Fitting a helical minibinder to a bacterial phosphopantetheine-binding protein

The binder covers a surface formed by short helices and the loops beside them on a bacterial phosphopantetheine-binding protein. Aliphatic and aromatic side chains make up much of this surface, with a serine, a histidine and a few charged residues among them. The binder is a 77-residue miniprotein that lays two helices against it. Every structure and every effect on binding described here is computed, not measured.

Target sequence: RRALPAPDSDAYVSREYEAPQGEVEQLLAQLWAELLRVDQVGRHDNFFELGGHSLLAVTLIERMRQAGLSADVRVLFSQPTLAALGAAIGSGREVDVPVNRIVP

Starting binder sequence: PSAEERRLRREIARDTRENIHLSEEDRRLLQQWWEAEGDGERRAELRREMEVVAEEMERIDRDLARLKRELARAQRQ

The predicted pose of the binder on its target:
Amino acid sequence: RRALPAPDSDAYVSREYEAPQGEVEQLLAQLWAELLRVDQVGRHDNFFELGGHSLLAVTLIERMRQAGLSADVRVLFSQPTLAALGAAIGSGREVDVPVNRIVP
Amino acid sequence: PSAEERRLRREIARDTRENIHLSEEDRRLLQQWWEAEGDGERRAELRREMEVVAEEMERIDRDLARLKRELARAQRQ
């Protein structure tokens, strides 16, 4: 189904991969890769097709807010791709780090 | 098809329908969680419901895998 893949290597590697475009998509791809435990996330990958579900989506949203990003979660119901989520980000791409503010 | 094959197909169909319902419920819970911003108690309740749904989906996936293996065996006889 979908997107993929038979004889290819990992399920999500090498299928019409298109790299994240821009700082926001790159940050999102890192978060998705960590949460979904996949090696690589392309801009057209679908969060739920990669194994996401509501609990992981909640964690994703919380991690995005910690990084200064926010998105209307409703995009996850219609076209939950990395690119669509990046386009839905409303607070911008400041990746200036809450991490520099120590919160024990 | 044997009686066992018919039973297994019926159980697979039932589990498949239940997975579809659980997926729909999972997404409704996420929407409700988003809309409950600022209400920490409501969000905590919704996360617990999401946990229940995720556990049931996992259980059904395991059962479907077992049933499909049994069906394949029955079809070879």

In the starting model, the binder's first helix carries D26, which hydrogen-bonds to the side chain and backbone of target S54. Along the same helix, R27 lies against target F48 and F77, L30 against S54, A57 and F77, W33 against V58 and I61, and W34 against V73. On the second helix, M50 covers target S54, L55 and V58, E51 touches target L55, and R47 forms a salt bridge with target E62. Each round makes substitutions in the current lead, the best design so far, and is judged against it.

Round 1 introduces L30F and D61F, and this binder should bind the target more avidly than the starting design. On the first helix, F30 keeps the leucine's contacts and also reaches target V58, I61, V73 and R74, as a broad ring might in a wide, mostly nonpolar hollow. On the second, D61 had no stable partner, whereas F61 rests on target E49, L50 and G51. The binder shifts, bringing its A54 against target H53 and L55 and its M57 against H53, while its W34 leaves target V73. Either phenylalanine could account for the gain. Both are carried forward in the new lead.

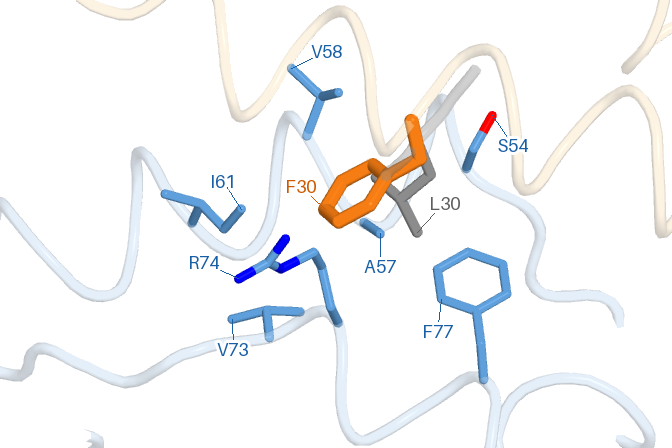
Binder substitution L30F among target S54, A57, V58, I61, V73, R74 and F77, with the old side chain gray, the new one orange and target residues blue. Each close-up shows one of several predicted models, with close polar atoms joined by dashes; some don't hold up in repeat predictions, and the text doesn't count them.

Round 2 tries D26W and F30V. The variant's affinity is estimated to be far lower than that of the current lead, and the model cannot place it on the target with confidence. Tryptophan lacks the carboxylate that hydrogen-bonded to target S54, and valine is probably too short to span the hollow that F30 filled. Either loss could be responsible.

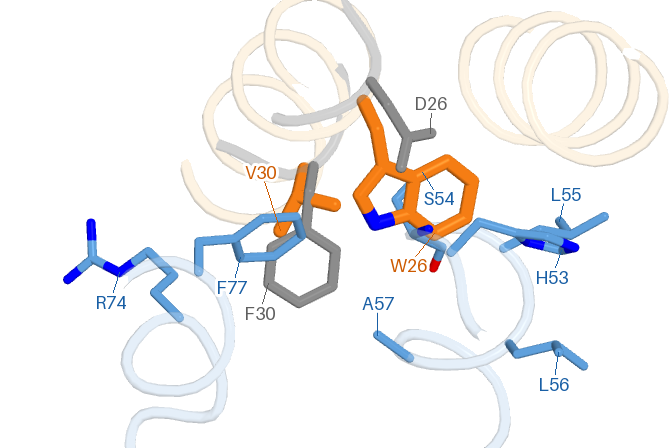
F30V and D26W laid onto the earlier design's pose, near target H53, S54, L55, A57, R74 and F77.

In round 3, placing R47F and A54W in the current lead shifts predicted binding sharply downward. On the second helix, F47 finds nothing to replace the salt bridge to target E62. W54 keeps the alanine's contacts with target H53 and L55 and adds a hydrogen bond to target S54, but the binder moves and its F30 loses target A57, I61 and R74. A large ring in an alanine's space may be prying the surfaces apart.

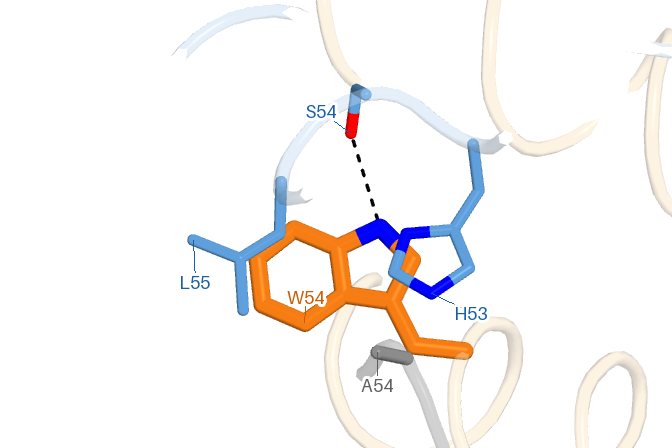
A54W beside target H53, S54 and L55.

Round 4 pairs W34L with E70Q, which appears in the model to impair binding. In the lead, binder W34 lies against target I61, D72 and R74, whereas leucine only grazes target V73. The pose changes, and binder F30 again loses target A57, I61 and R74. Binder position 70 has no lasting contact with either side chain, so the loss of the broad indole is the likelier cause.

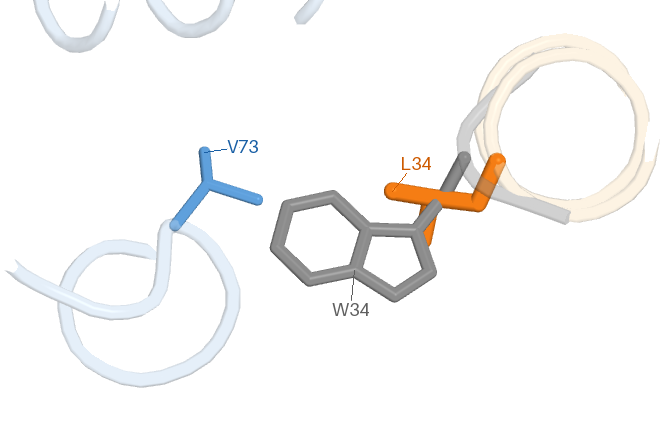
W34L near target V73, with the old binder laid onto the new pose.

For round 5, with W34L and F61N, predicted binding deteriorates greatly. Neither L34 nor N61 holds a steady contact, so the binder gives up aromatic packing at two separate places. As it moves, its F30 loses target R74, its W33 loses target I61, and its A54 loses target L55. The drop is larger than in round 4, which shares W34L, suggesting that the ring of F61 contributes in its own right.

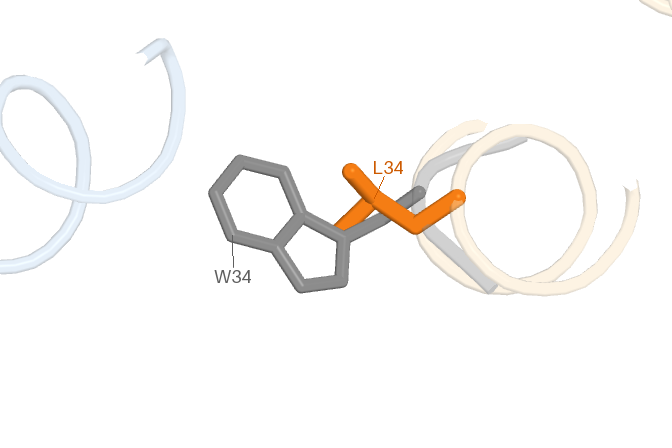
W34L with the old binder laid onto the new pose, where no target residue is close enough to be drawn.

Following F30R and A54M in round 6, computed binding is greatly reduced, and no reliable arrangement of the complex emerges. Arginine would put a positive charge into a greasy hollow bordered by the target's own R74. Methionine would need more room than alanine against target H53 and L55. Both explanations are plausible, and the result cannot separate them.

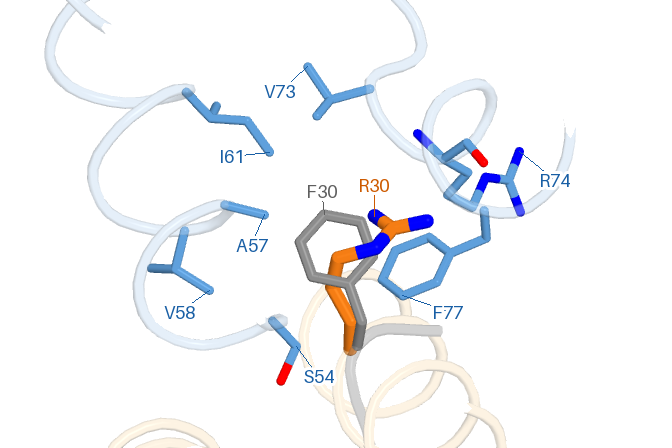
F30R laid onto the earlier design's pose, among target S54, A57, V58, I61, V73, R74 and F77.

The round 7 binder, with F30W and M50K, should bind much less avidly than the current lead. Although larger than phenylalanine, W30 misses target V58 and I61. On the second helix, K50 hydrogen-bonds to target S54 but gives up the methionine's contact with target V58. In the altered pose, binder W33 also loses target I61 and binder F61 loses target E49. The new hydrogen bonds seem a poor exchange for nonpolar cover over target V58 and I61.

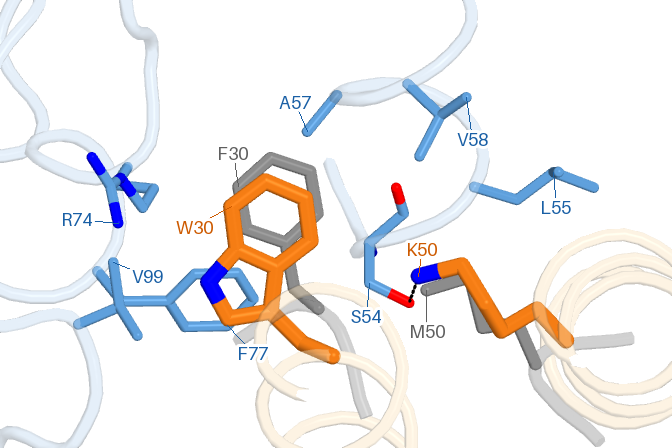
F30W and M50K with target S54, L55, A57, V58, R74 and F77.

Round 8 makes R27E and A54E, and affinity is estimated to be far below that of the current lead. E27 still touches target F77, though with the opposite charge. E54 forms a hydrogen bond to target H53, but the binder shifts and its M57 and E58 both lose that histidine, including the hydrogen bond E58 made in the lead. The new glutamate seems to displace existing interactions instead of adding to them.

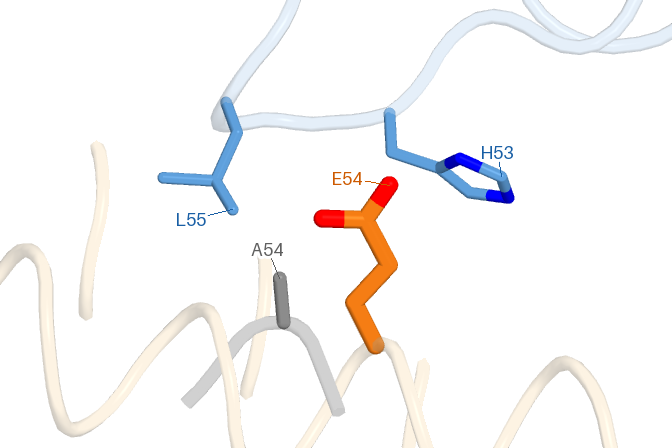
A54E beside target H53 and L55.

When round 9 puts E58L and F61H into the current lead, modelled binding shifts unfavorably. Leucine cannot hydrogen-bond to target H53 as E58 did, and it makes no steady contact. Histidine, smaller and more polar than phenylalanine, does not stay on target E49, L50 and G51. The second helix thus loses two neighboring holds on the target, either of which may matter.

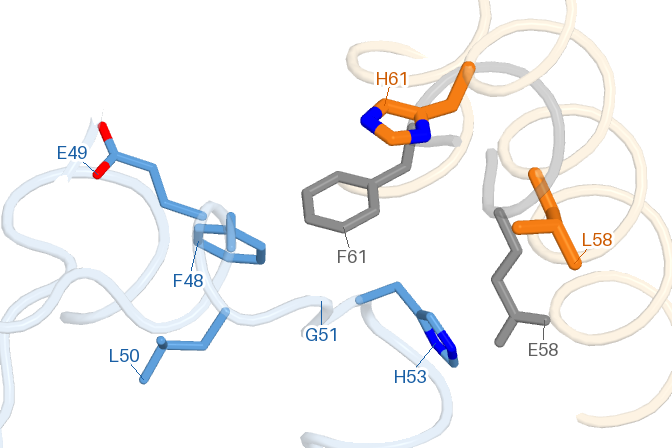
F61H and E58L near target F48, E49, L50, G51 and H53.

Round 10 combines R27L with A54E, which appears to impair predicted binding severely. L27 keeps the contact with target F77. E54 hydrogen-bonds to target H53 and to the backbone of target S54 and L55, yet the binder moves and its E58 again loses the histidine. As in round 8, extra hydrogen bonds do not rescue the design, although both rounds also remove binder R27 and so neither isolates A54E.

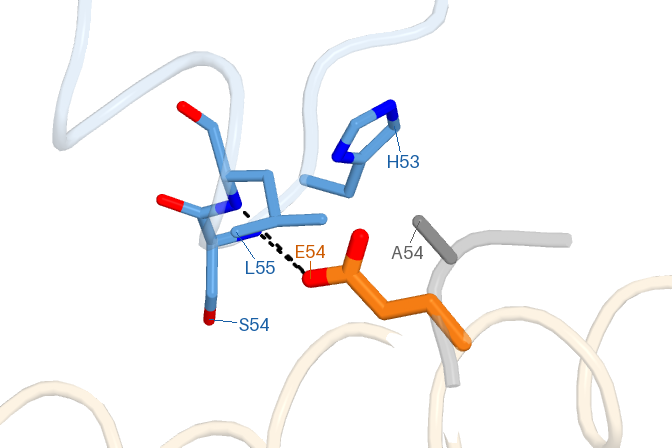
A54E with target H53, S54 and L55.

With R27F and E58Q in round 11, computed binding deteriorates greatly. F27 lies against target F77 just as arginine did, gaining no further partner. Q58 only brushes target H53, perhaps because a neutral amide holds the histidine less well than a carboxylate, and binder F61 loses target E49. These modest changes in contact do not fully explain so large a drop.

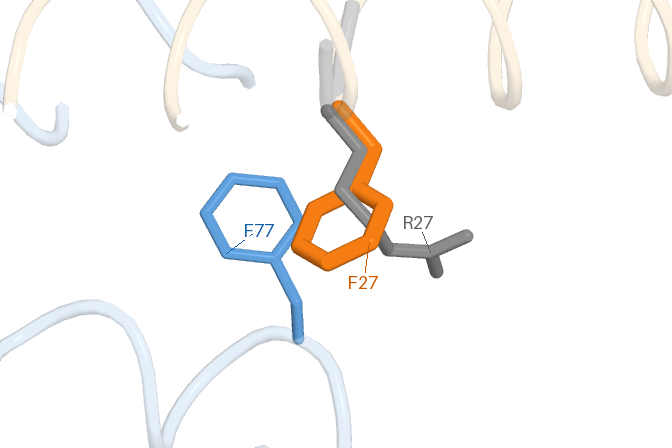
R27F beside target F77.

Following S23W and A65G in round 12, predicted binding is enhanced. Binder S23 had no stable contact, but W23, one turn before D26 and R27 on the first helix, reaches target F48 and F77. Its indole can cover two aromatic rings at the edge of the site that serine was too small to reach. Binder position 65 stays off the target, so S23W is the probable source of the gain, though it is not tested alone. Both substitutions pass into the new lead.

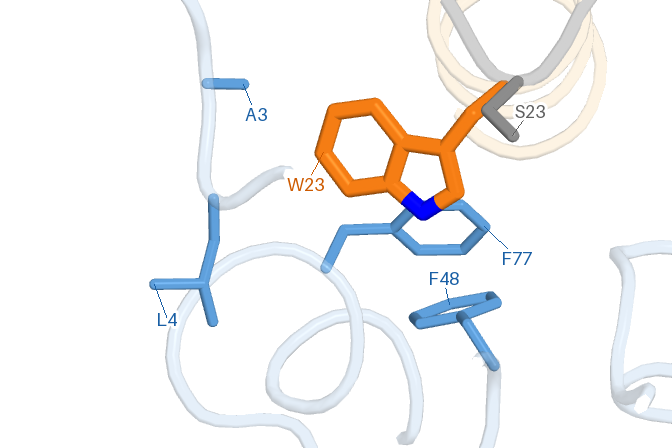
S23W near target A3, L4, F48 and F77, with the old binder laid onto the new pose.

The round 13 binder carries R27Q and Q32R and should bind less avidly than the current lead. Q27 still touches target F77, and binder position 32 has no steady partner before or after, so the contacts do not explain the decline. Arginine's flat, charged end may suit the ring of target F77, which would fit the other replacements at position 27, but this remains an inference.

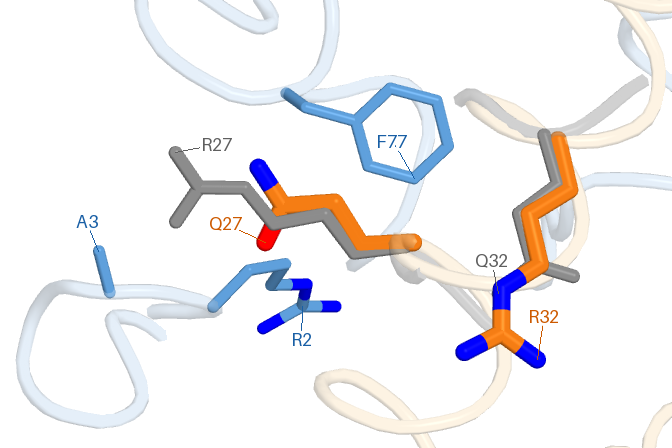
R27Q and Q32R with target R2, A3 and F77.

In round 14, the affinity of the R27Q and M50L variant is estimated to be much lower than that of the current lead. Q27 stays on target F77, but L50 keeps only target L55, losing S54 and V58. The binder resettles with its W34 on target V73, while its W23 loses target F77 and its F30 loses target A57 and I61. The greater drop than in round 13 points toward M50L, since branched leucine may lack methionine's reach and flexibility.

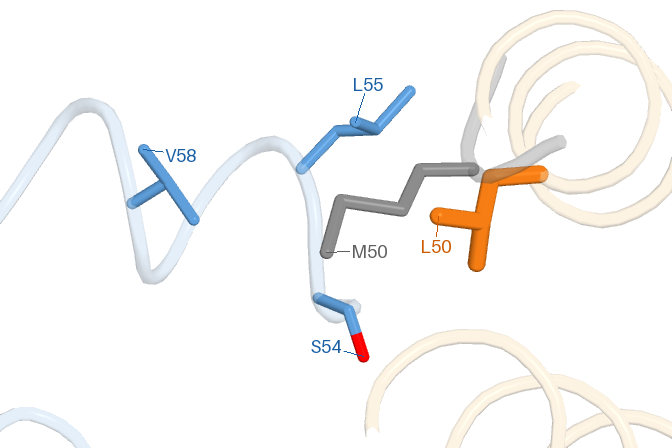
M50L beside target S54, L55 and V58.

Round 15 places E18R and M50L in the current lead, shifting predicted binding strongly downward. Binder position 18 has no steady contact in either form, and L50 only skims target S54, L55 and V58. In the shifted pose, binder R47 regains a salt bridge to target E62, but binder F30 loses target V73 and binder F61 loses target L50. This supports the view that hydrophobicity alone is not enough at position 50.

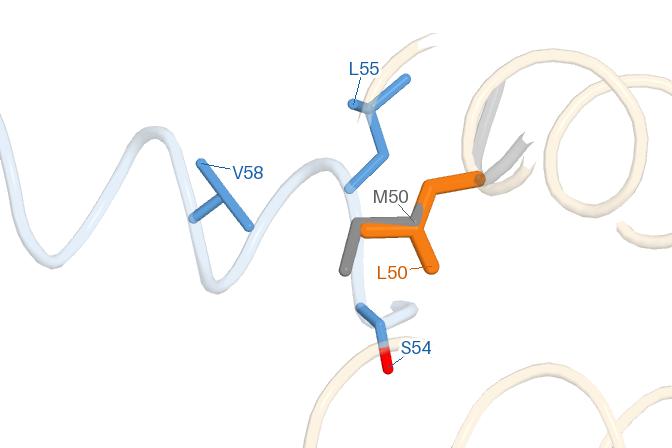
M50L near target S54, L55 and V58, with the old binder laid onto the new pose.

Round 16 introduces F30L and A54G, which appear in the model to impair binding severely. L30 reaches only target S54, V73 and F77, and G54, lacking alanine's methyl group, scarcely meets target H53. The binder shifts, its W33 and W34 both lose target I61, and its M50 loses target V58. Both smaller residues probably leave gaps, and glycine may also loosen the second helix.

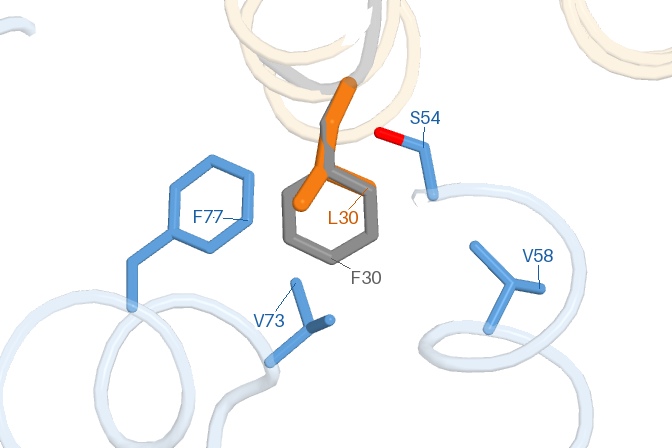
F30L among target S54, V58, V73 and F77, with the old binder laid onto the new pose.

The best design overall is the lead from round 12, carrying S23W, L30F, D61F and A65G. It is predicted to bind far better than the starting design, with a confidently modelled interface.

Final binder sequence: PSAEERRLRREIARDTRENIHLWEEDRRLFQQWWEAEGDGERRAELRREMEVVAEEMERIFRDLGRLKRELARAQRQ

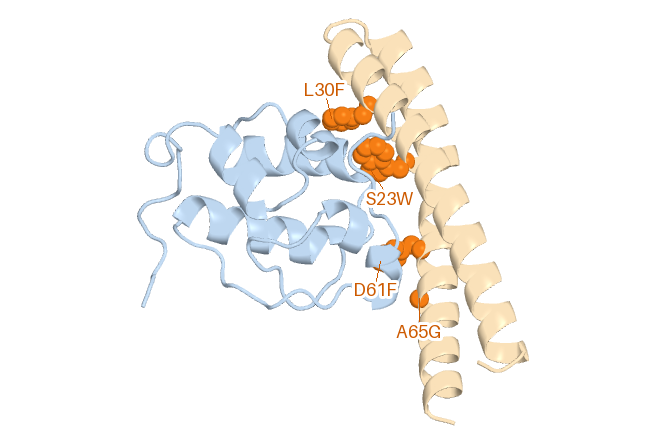
The whole final complex, with the target pale blue, the binder pale orange and side chains that differ from the start shown as orange spheres.

The predictions favor a binder with aromatic side chains spread across this surface. At the center, phenylalanine at binder position 30 spans the hollow lined by target A57, V58, I61, V73 and F77. Around it, binder W33 and W34 cover target I61 and its neighbors, W23 covers target F48 and F77, and F61 rests on target E49 to G51. Close to target H53, S54 and L55, the preferred fit is a flexible methionine at binder position 50 and a small alanine at 54. The favored polar residues are binder D26 for target S54, E58 for target H53, and R27 against target F77.

Because substitutions came in pairs, each preference is an inference. With that caution, the predictions argue against smaller, charged or bulkier residues at binder position 30, leucine at 34 or 50, lysine at 50, polar residues at 61, and glycine or large side chains at 54. They also discourage replacing binder R27 or E58, and accepting a new hydrogen bond at the cost of packing already in place.